Antibody substitutions against a Lactobacillaceae PTS EIIB protein

An isoleucine between two glycines, on a short loop joining helical stretches, is the landmark of this site. The target is a PTS EIIB type-2 domain-containing protein from Lactobacillaceae, and the binder is an antibody Fv. Every structure and binding change here is computed by a model, with nothing measured at the bench.

Target sequence: MSRKLHLLAVCGSGTVSSTMVAEKASDYINTLGFSVDAEESNPAQAIEKIASGNYDLVVYTSPIPGTFDVPVVNAVGLLTGIGEEEVYEKIRKALNGID

Starting Fv: VH: QVQLQQSGPRLVRPSQTLSLTCAISGDSVSSTLSAWSWIRQSPSRGLEWLGRTYYQESWKNEYAVSVKSRITVNPDTSRNQFTLQLNSVTPEDTALYYCARWNVEVPVGNLDYWGQGTLVTVSS VL: QSALTQPASVSGSPGQSITISCTGTSSKIVSIYDVTWYQQHPDKAPKVLLYYVSKRASGVSSRFSGSKSGNTASLTISGLQAEDQADYHCSSRDVDSSVVFGGGTKLTVL

Structure prediction before any mutation:
Amino acid sequence: MSRKLHLLAVCGSGTVSSTMVAEKASDYINTLGFSVDAEESNPAQAIEKIASGNYDLVVYTSPIPGTFDVPVVNAVGLLTGIGEEEVYEKIRKALNGID
Amino acid sequence: QVQLQQSGPRLVRPSQTLSLTCAISGDSVSSTLSAWSWIRQSPSRGLEWLGRTYYQESWKNEYAVSVKSRITVNPDTSRNQFTLQLNSVTPEDTALYYCARWNVEVPVGNLDYWGQGTLVTVSS
Amino acid sequence: QSALTQPASVSGSPGQSITISCTGTSSKIVSIYDVTWYQQHPDKAPKVLLYYVSKRASGVSSRFSGSKSGNTASLTISGLQAEDQADYHCSSRDVDSSVVFGGGTKLTVL
Repeated sequence: MSRKLHLLAVCGSGTVSSTMVAEKASDYINTLGFSVDAEESNPAQAIEKIASGNYDLVVYTSPIPGTFDVPVVNAVGLLTGIGEEEVYEKIRKALNGID
Repeated sequence: QVQLQQSGPRLVRPSQTLSLTCAISGDSVSSTLSAWSWIRQSPSRGLEWLGRTYYQESWKNEYAVSVKSRITVNPDTSRNQFTLQLNSVTPEDTALYYCARWNVEVPVGNLDYWGQGTLVTVSS
Repeated sequence: QSALTQPASVSGSPGQSITISCTGTSSKIVSIYDVTWYQQHPDKAPKVLLYYVSKRASGVSSRFSGSKSGNTASLTISGLQAEDQADYHCSSRDVDSSVVFGGGTKLTVL
């Protein structure tokens, strides 16, 4: 049984930043025992994707307007390398109910 | 233009506390884009990251496991500097000590500005 | 014990290309993706060459390039020059968010 989580990484312009965030978040989630299917988005597309999609977690480096039922984590620290521990802790807590 | 200027004693006796100061110009110790780090270098261990302090909603510290029980890194916002204190030193703490800025001017961070280095000898 | 492994030394002749490897252990390194390379000349502090595997720091010659394959990052220096003789350090972050350095590689230009 392979539990696959659906991750949405939301960054502004710049494909380097969204790819790095998606990769770092996915690698961390793998250490928690999950497999990950990651998608990248900009903030404009993210609202529609979250509303219609089945994501388990959203991580962002550019603000997404609105409130959401899915956990949404500010992941700027994964890019900057500052405050990464806090980002990973929030990710772990967000996944703490998922079977 | 960022500059990091180190100061502190070069000779410390075993069991005492090693204390170094790093003065910052061209940036603020409280910048949320930066973390303020201490690294040391010796022939036997190479470059060794010791720890850092940074401000993200509150002041935070991260320390290398090898020194975690003995190290303190503190900011001084009034003087725009940060300090290293390493307690209970032994001759194995003899090294060239650097302060450095972890900073992001592009989306990823690195140690972009380093102090001049302070060779600290731990000897009786 | 370093979580990043580099060869202790590498040598080359002027005009040649050389490559320095940096290999992360899977048990300690979260990701090799954000490897940074530092150059250090004698009696000087390290200086950033590359970050995020392959991005050159401002003012760094295009003779310096970086790549990654699996859990190994590589620094390649083409067209070796005498001033390239220095120590080279790779760096990344471990599972505890600590900054980790490789053991360093001494490059000798013959």

HC and LC mark the binder's heavy and light chains, and numbering is sequential along each chain. Each variant is built on the incumbent, the best design so far, and compared with it.

1. From what the model says, HC Tyr54Leu with HC Trp102Asn likely diminishes binding. In the incumbent, Tyr54 of CDR-H2 lies against target Ile82 and Gly83, while Trp102 of CDR-H3 covers target Gly81 and Ile82 and hydrogen-bonds to the Thr80 backbone. Flat rings plausibly suit the exposed backbone around glycines, but the two effects can't be separated here.

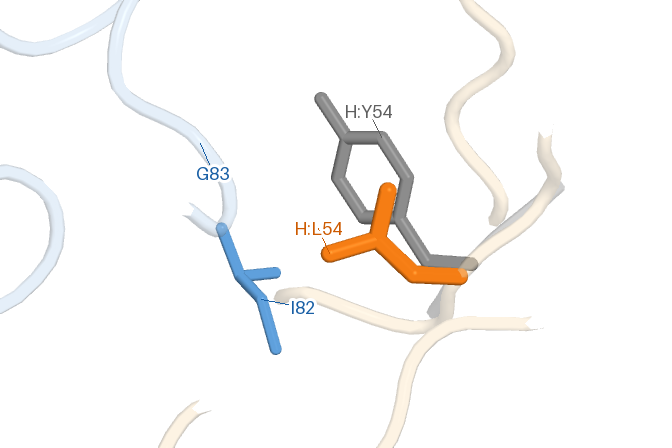
HC Tyr54Leu overlaid on the incumbent's pose, with the old side chain gray, the new one orange, and target Ile82 and Gly83 blue. These views use one predicted model apiece and draw its polar contacts as dashes; a bond that most other predictions lack is treated as absent in the text.

2. What HC Trp102Leu plus LC Tyr52Phe does, basically, is reduce predicted binding. Leucine lacks the indole NH that can bond to target Thr80, and phenylalanine strips the hydroxyl from a CDR-L2 ring resting on target Val16 and Met20. Either could matter, and the variant has no reliable pose to settle it.

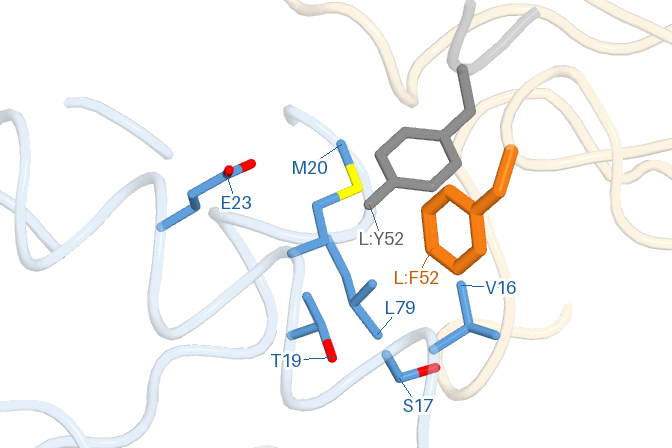
LC Tyr52Phe with target Val16, Ser17, Thr19, Met20, Glu23 and Leu79.

3. The LC Lys55Pro variant's predicted affinity probably stays level with the incumbent's, and it is not adopted. This CDR-L2 lysine only grazes target Val16, so there may be little to lose, though the proline's placement is uncertain.

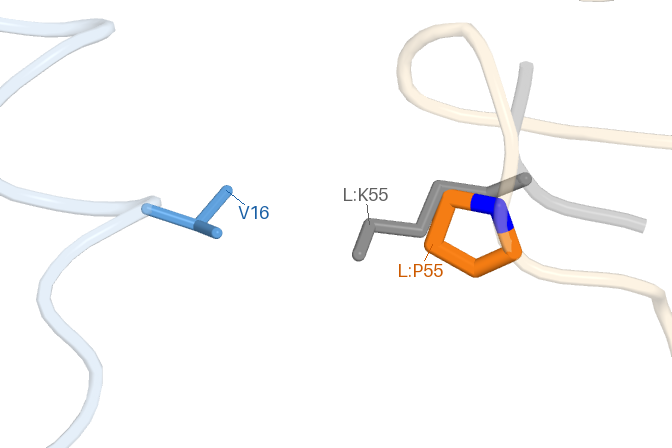
LC Lys55Pro beside target Val16.

4. Variant HC Arg52Ala, modelled against the target: a loss in affinity. The CDR-H2 arginine hydrogen-bonds to the backbone of target Gly81. Alanine has neither the reach nor a side-chain donor, so it presumably gives up an anchor on the loop.

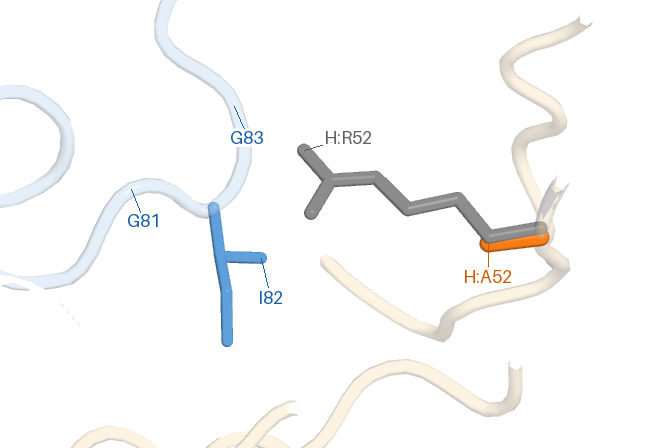
HC Arg52Ala overlaid on the incumbent's pose, with target Gly81, Ile82 and Gly83.

5. Going by the model, HC Tyr54His likely weakens binding. Histidine is still aromatic, but its smaller, more polar ring may cover target Ile82 and Gly83 less well. With no dependable pose for the variant, that remains an inference.

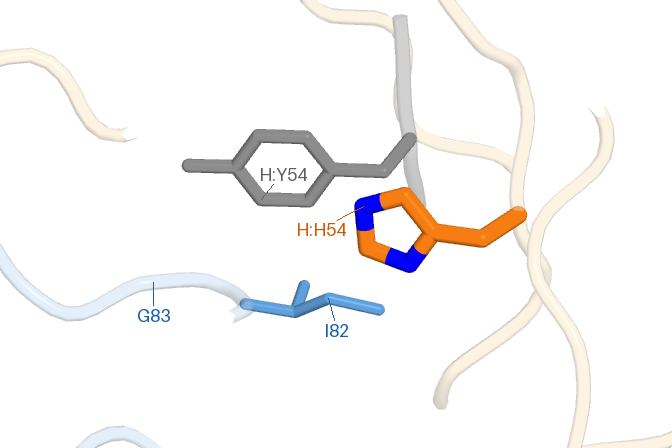
HC Tyr54His with target Ile82 and Gly83.

6. What HC Gly109Pro with LC Tyr33Ser does is lower the expected affinity. Gly109 in CDR-H3 skims target Leu79 and Thr80, and Tyr33 in CDR-L1 leans on target Glu23. Proline could distort CDR-H3, and serine offers less surface than a ring, but this pair alone doesn't say which matters.

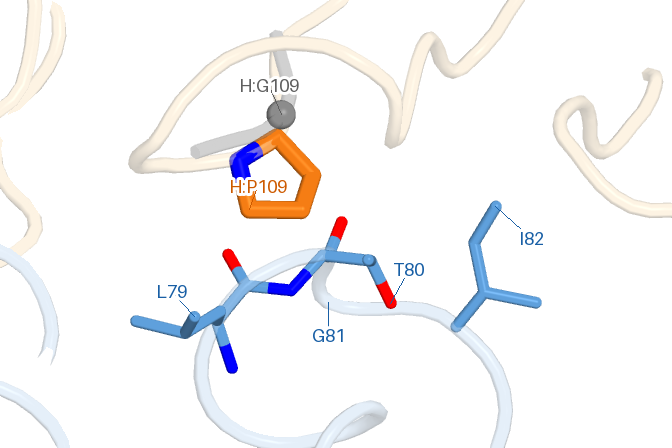
HC Gly109Pro overlaid on the incumbent's pose, with target Leu79 through Ile82.

7. With HC Ala35Ile and HC Tyr54Val, computed affinity probably sinks below the incumbent's. Ala35 in CDR-H1 is just within reach of target Ile82, so a branched replacement might crowd it. Meanwhile, valine is likely too short to cover the loop as HC Tyr54 does.

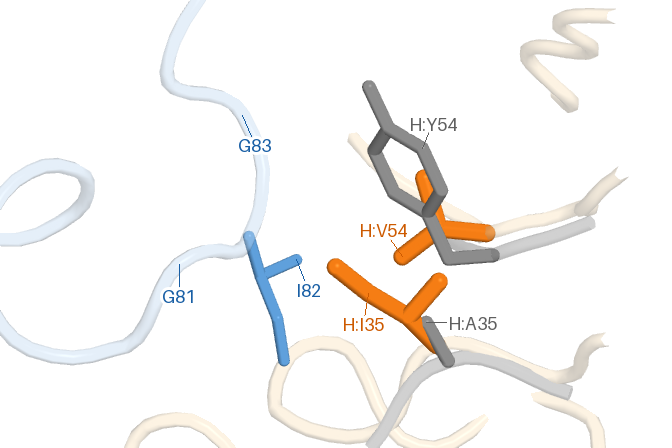
HC Ala35Ile and Tyr54Val overlaid on the incumbent's pose, with target Gly81, Ile82 and Gly83.

8. Variant LC Ser97Tyr, assessed against the target: no real change in predicted affinity. The CDR-L3 serine brushes target Glu84 and Glu85, whereas tyrosine settles against Glu85 and Tyr88. The contacts don't explain why the extra packing brings nothing, and serine stays.

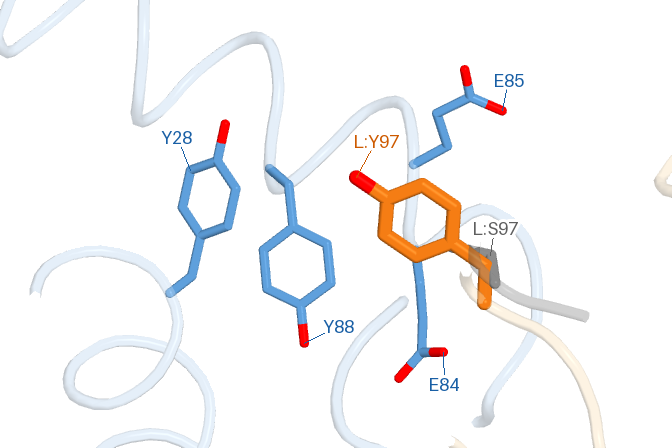
LC Ser97Tyr with target Tyr28, Glu84, Glu85 and Tyr88.

9. The model suggests that HC Tyr54Gln diminishes binding. Glutamine can hydrogen-bond but has no ring to lay over target Ile82 and Gly83. Taken with the histidine result, this points to a need for a broad, largely nonpolar face.

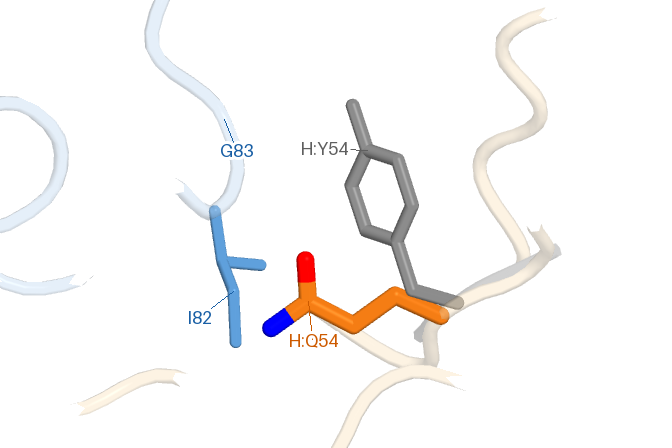
HC Tyr54Gln overlaid on the incumbent's pose, with target Ile82 and Gly83.

10. What HC Thr32Leu plus HC Tyr54Gly does, in short, is cut predicted binding. Thr32 in CDR-H1 has no consistent contact with the target, while glycine at 54 removes the whole side chain facing target Ile82 and Gly83. The single substitutions at 54 make the missing ring the likelier cause.

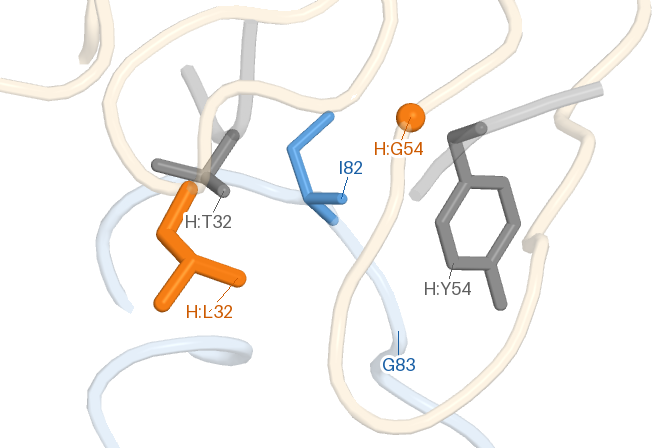
HC Thr32Leu and Tyr54Gly with target Ile82 and Gly83.

11. With LC Tyr33Ser and LC Asp96Thr, modelled affinity probably rises above the incumbent's, and both are carried forward. Ser33 gives up the ring's packing on target Glu23 and only brushes Glu23 and Asp27. Nearby, LC Ser31 now meets and hydrogen-bonds to target Asp27, and LC Tyr52 trades its contact with target Val16 for a hydrogen bond to Glu23. In CDR-L3, Thr96 skims target Glu85 as the aspartate does, but without the negative charge. Closer seating and reduced repulsion are both plausible, though neither substitution is isolated. Since variant 6 shares Ser33, suspicion there shifts toward its proline.

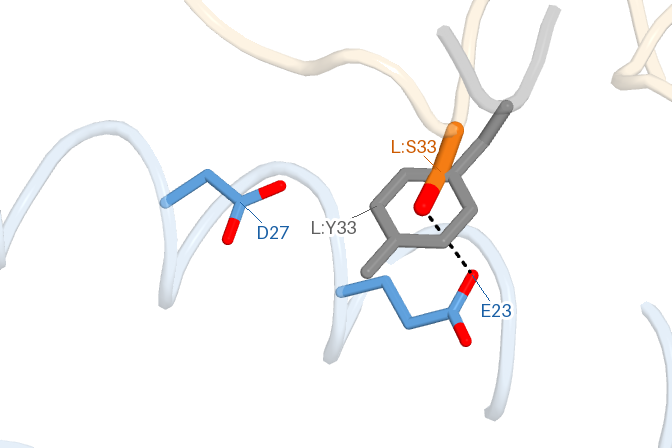
LC Tyr33Ser with target Glu23 and Asp27.

12. Variant LC Ser31Asn plus LC Arg93Leu, modelled against the target: a large loss in affinity. Ser31 in CDR-L1 holds target Asp27, while Arg93 in CDR-L3 forms a salt bridge with target Glu84 and bonds to the Gly81 backbone. Asparagine may be too bulky for its spot, or leucine may sit badly beside charged residues. No trustworthy pose distinguishes these readings.

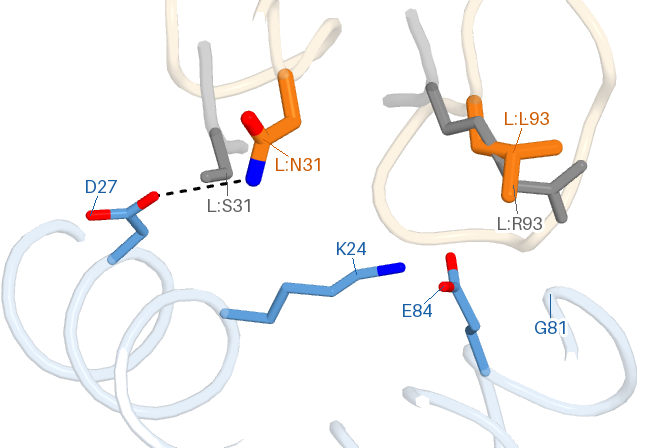
LC Ser31Asn and Arg93Leu with target Lys24, Asp27, Gly81 and Glu84.

13. From what the model says, LC Val95Tyr likely enhances binding by a wide margin, making it the new incumbent. The CDR-L3 valine hardly reaches target Tyr28 and Glu85, but tyrosine nestles against target Tyr28, Thr31 and Tyr88. Its long aromatic side chain appears to fill a patch spanning two helices.

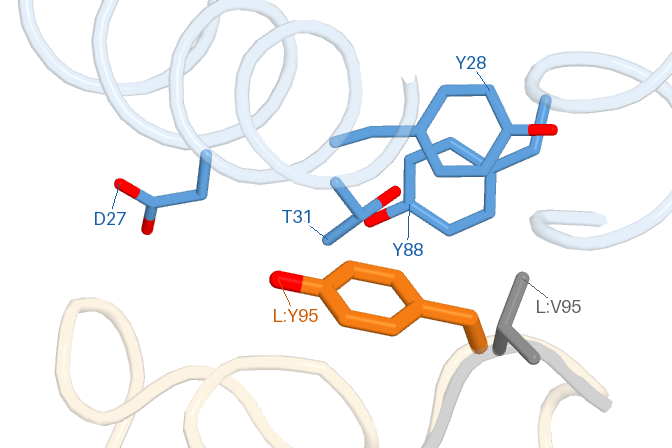
LC Val95Tyr with target Asp27, Tyr28, Thr31 and Tyr88.

14. What LC Arg93Gly does, basically, is leave predicted binding as it is, so arginine stays. The salt bridge to target Glu84 goes, but so does a like-charge approach to target Lys24. HC Arg52 also gains contact with target Ile82, and HC Tyr54 and framework Glu62 bond to the target's Gly83 backbone. These effects may cancel, so a lost salt bridge alone is a poor explanation for variant 12.

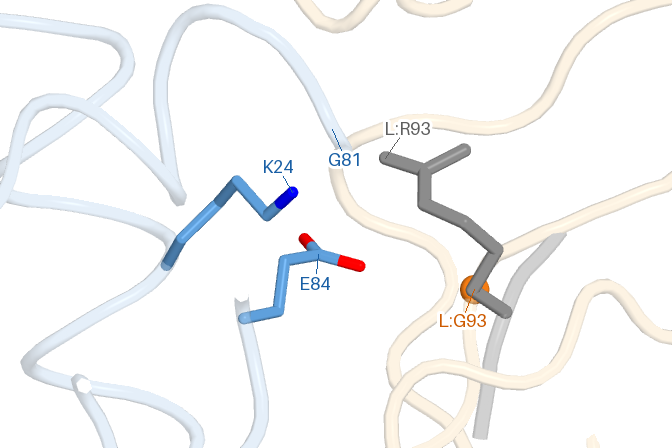
LC Arg93Gly with target Lys24, Gly81 and Glu84.

15. The LC Tyr52His variant's expected affinity probably falls below the incumbent's. Histidine still rests on target Met20 but loses the hydrogen bond to Glu23, presumably because it can't reach as far as tyrosine's hydroxyl. Renewed contact between LC Arg93 and target Gly81, and fewer like-charge approaches, apparently don't compensate.

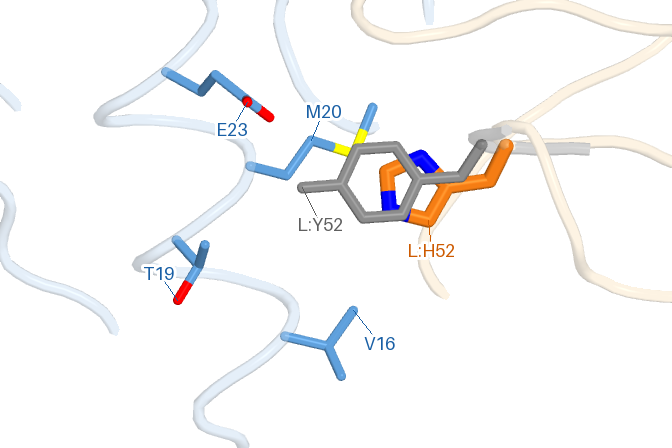
LC Tyr52His with target Val16, Thr19, Met20 and Glu23.

16. Variant HC Val108Gly plus LC Lys55Leu, computed against the target: a gain in affinity, and both are kept. In CDR-H3, valine's packing on target Met20 gives way to a backbone-to-backbone hydrogen bond with Leu79, perhaps because glycine lets the loop approach more closely. HC Arg52 picks up target Ile82, and HC Tyr54 and Glu62 bond to the target's Gly83 backbone. LC Leu55, like the lysine, only grazes target Val16. The visible change is at the glycine, but the gain belongs to the pair.

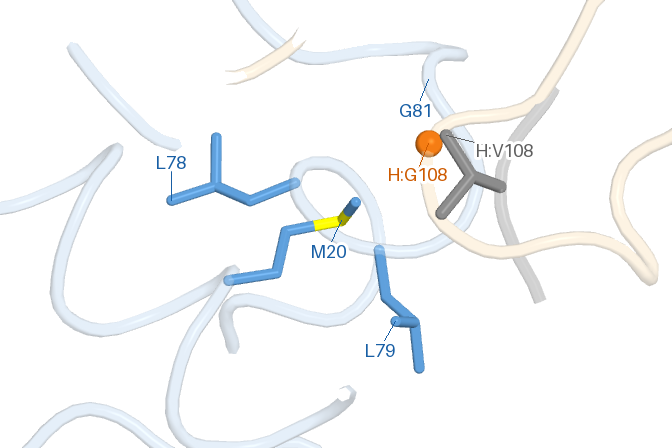
HC Val108Gly with target Met20, Leu78, Leu79 and Gly81.

The best design overall is variant 16, which carries HC Val108Gly and LC Tyr33Ser, Lys55Leu, Val95Tyr and Asp96Thr. It is predicted to bind far better than the starting Fv, with a confidently modelled interface.

Final Fv: VH: QVQLQQSGPRLVRPSQTLSLTCAISGDSVSSTLSAWSWIRQSPSRGLEWLGRTYYQESWKNEYAVSVKSRITVNPDTSRNQFTLQLNSVTPEDTALYYCARWNVEVPGGNLDYWGQGTLVTVSS VL: QSALTQPASVSGSPGQSITISCTGTSSKIVSISDVTWYQQHPDKAPKVLLYYVSLRASGVSSRFSGSKSGNTASLTISGLQAEDQADYHCSSRDYTSSVVFGGGTKLTVL

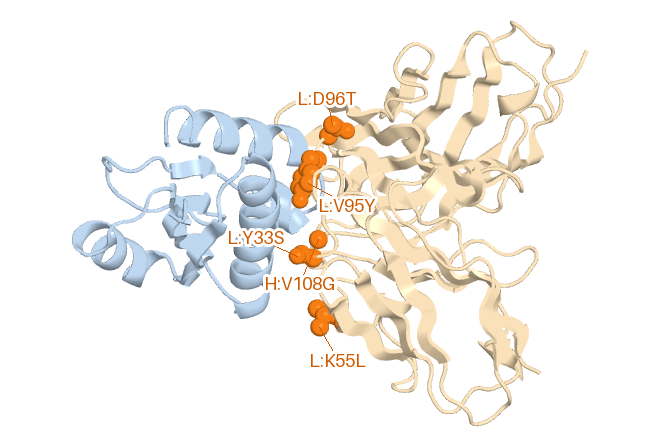
The final complex, with the target pale blue, the binder pale orange, and side chains that differ from the start as orange spheres.

So what does this target want? At its Gly81 to Gly83 loop, the predictions favor broad rings and side chains that hydrogen-bond to backbone: HC Tyr54, HC Arg52 and, on paired evidence only, HC Trp102. On the helices, they favor tyrosine at LC 95 against target Tyr28, Thr31 and Tyr88, and another at LC 52 that spans target Met20 and Glu23. More tentatively, they favor serines at LC 31 and 33 beside target Asp27, a neutral residue at LC 96, and glycine at HC 108 against target Leu79.

The predictions argue against shrinking HC Tyr54 or Arg52, and against histidine at LC 52. Proline at HC 109 is suspect, and LC Asn31 together with Leu93 is a combination to avoid.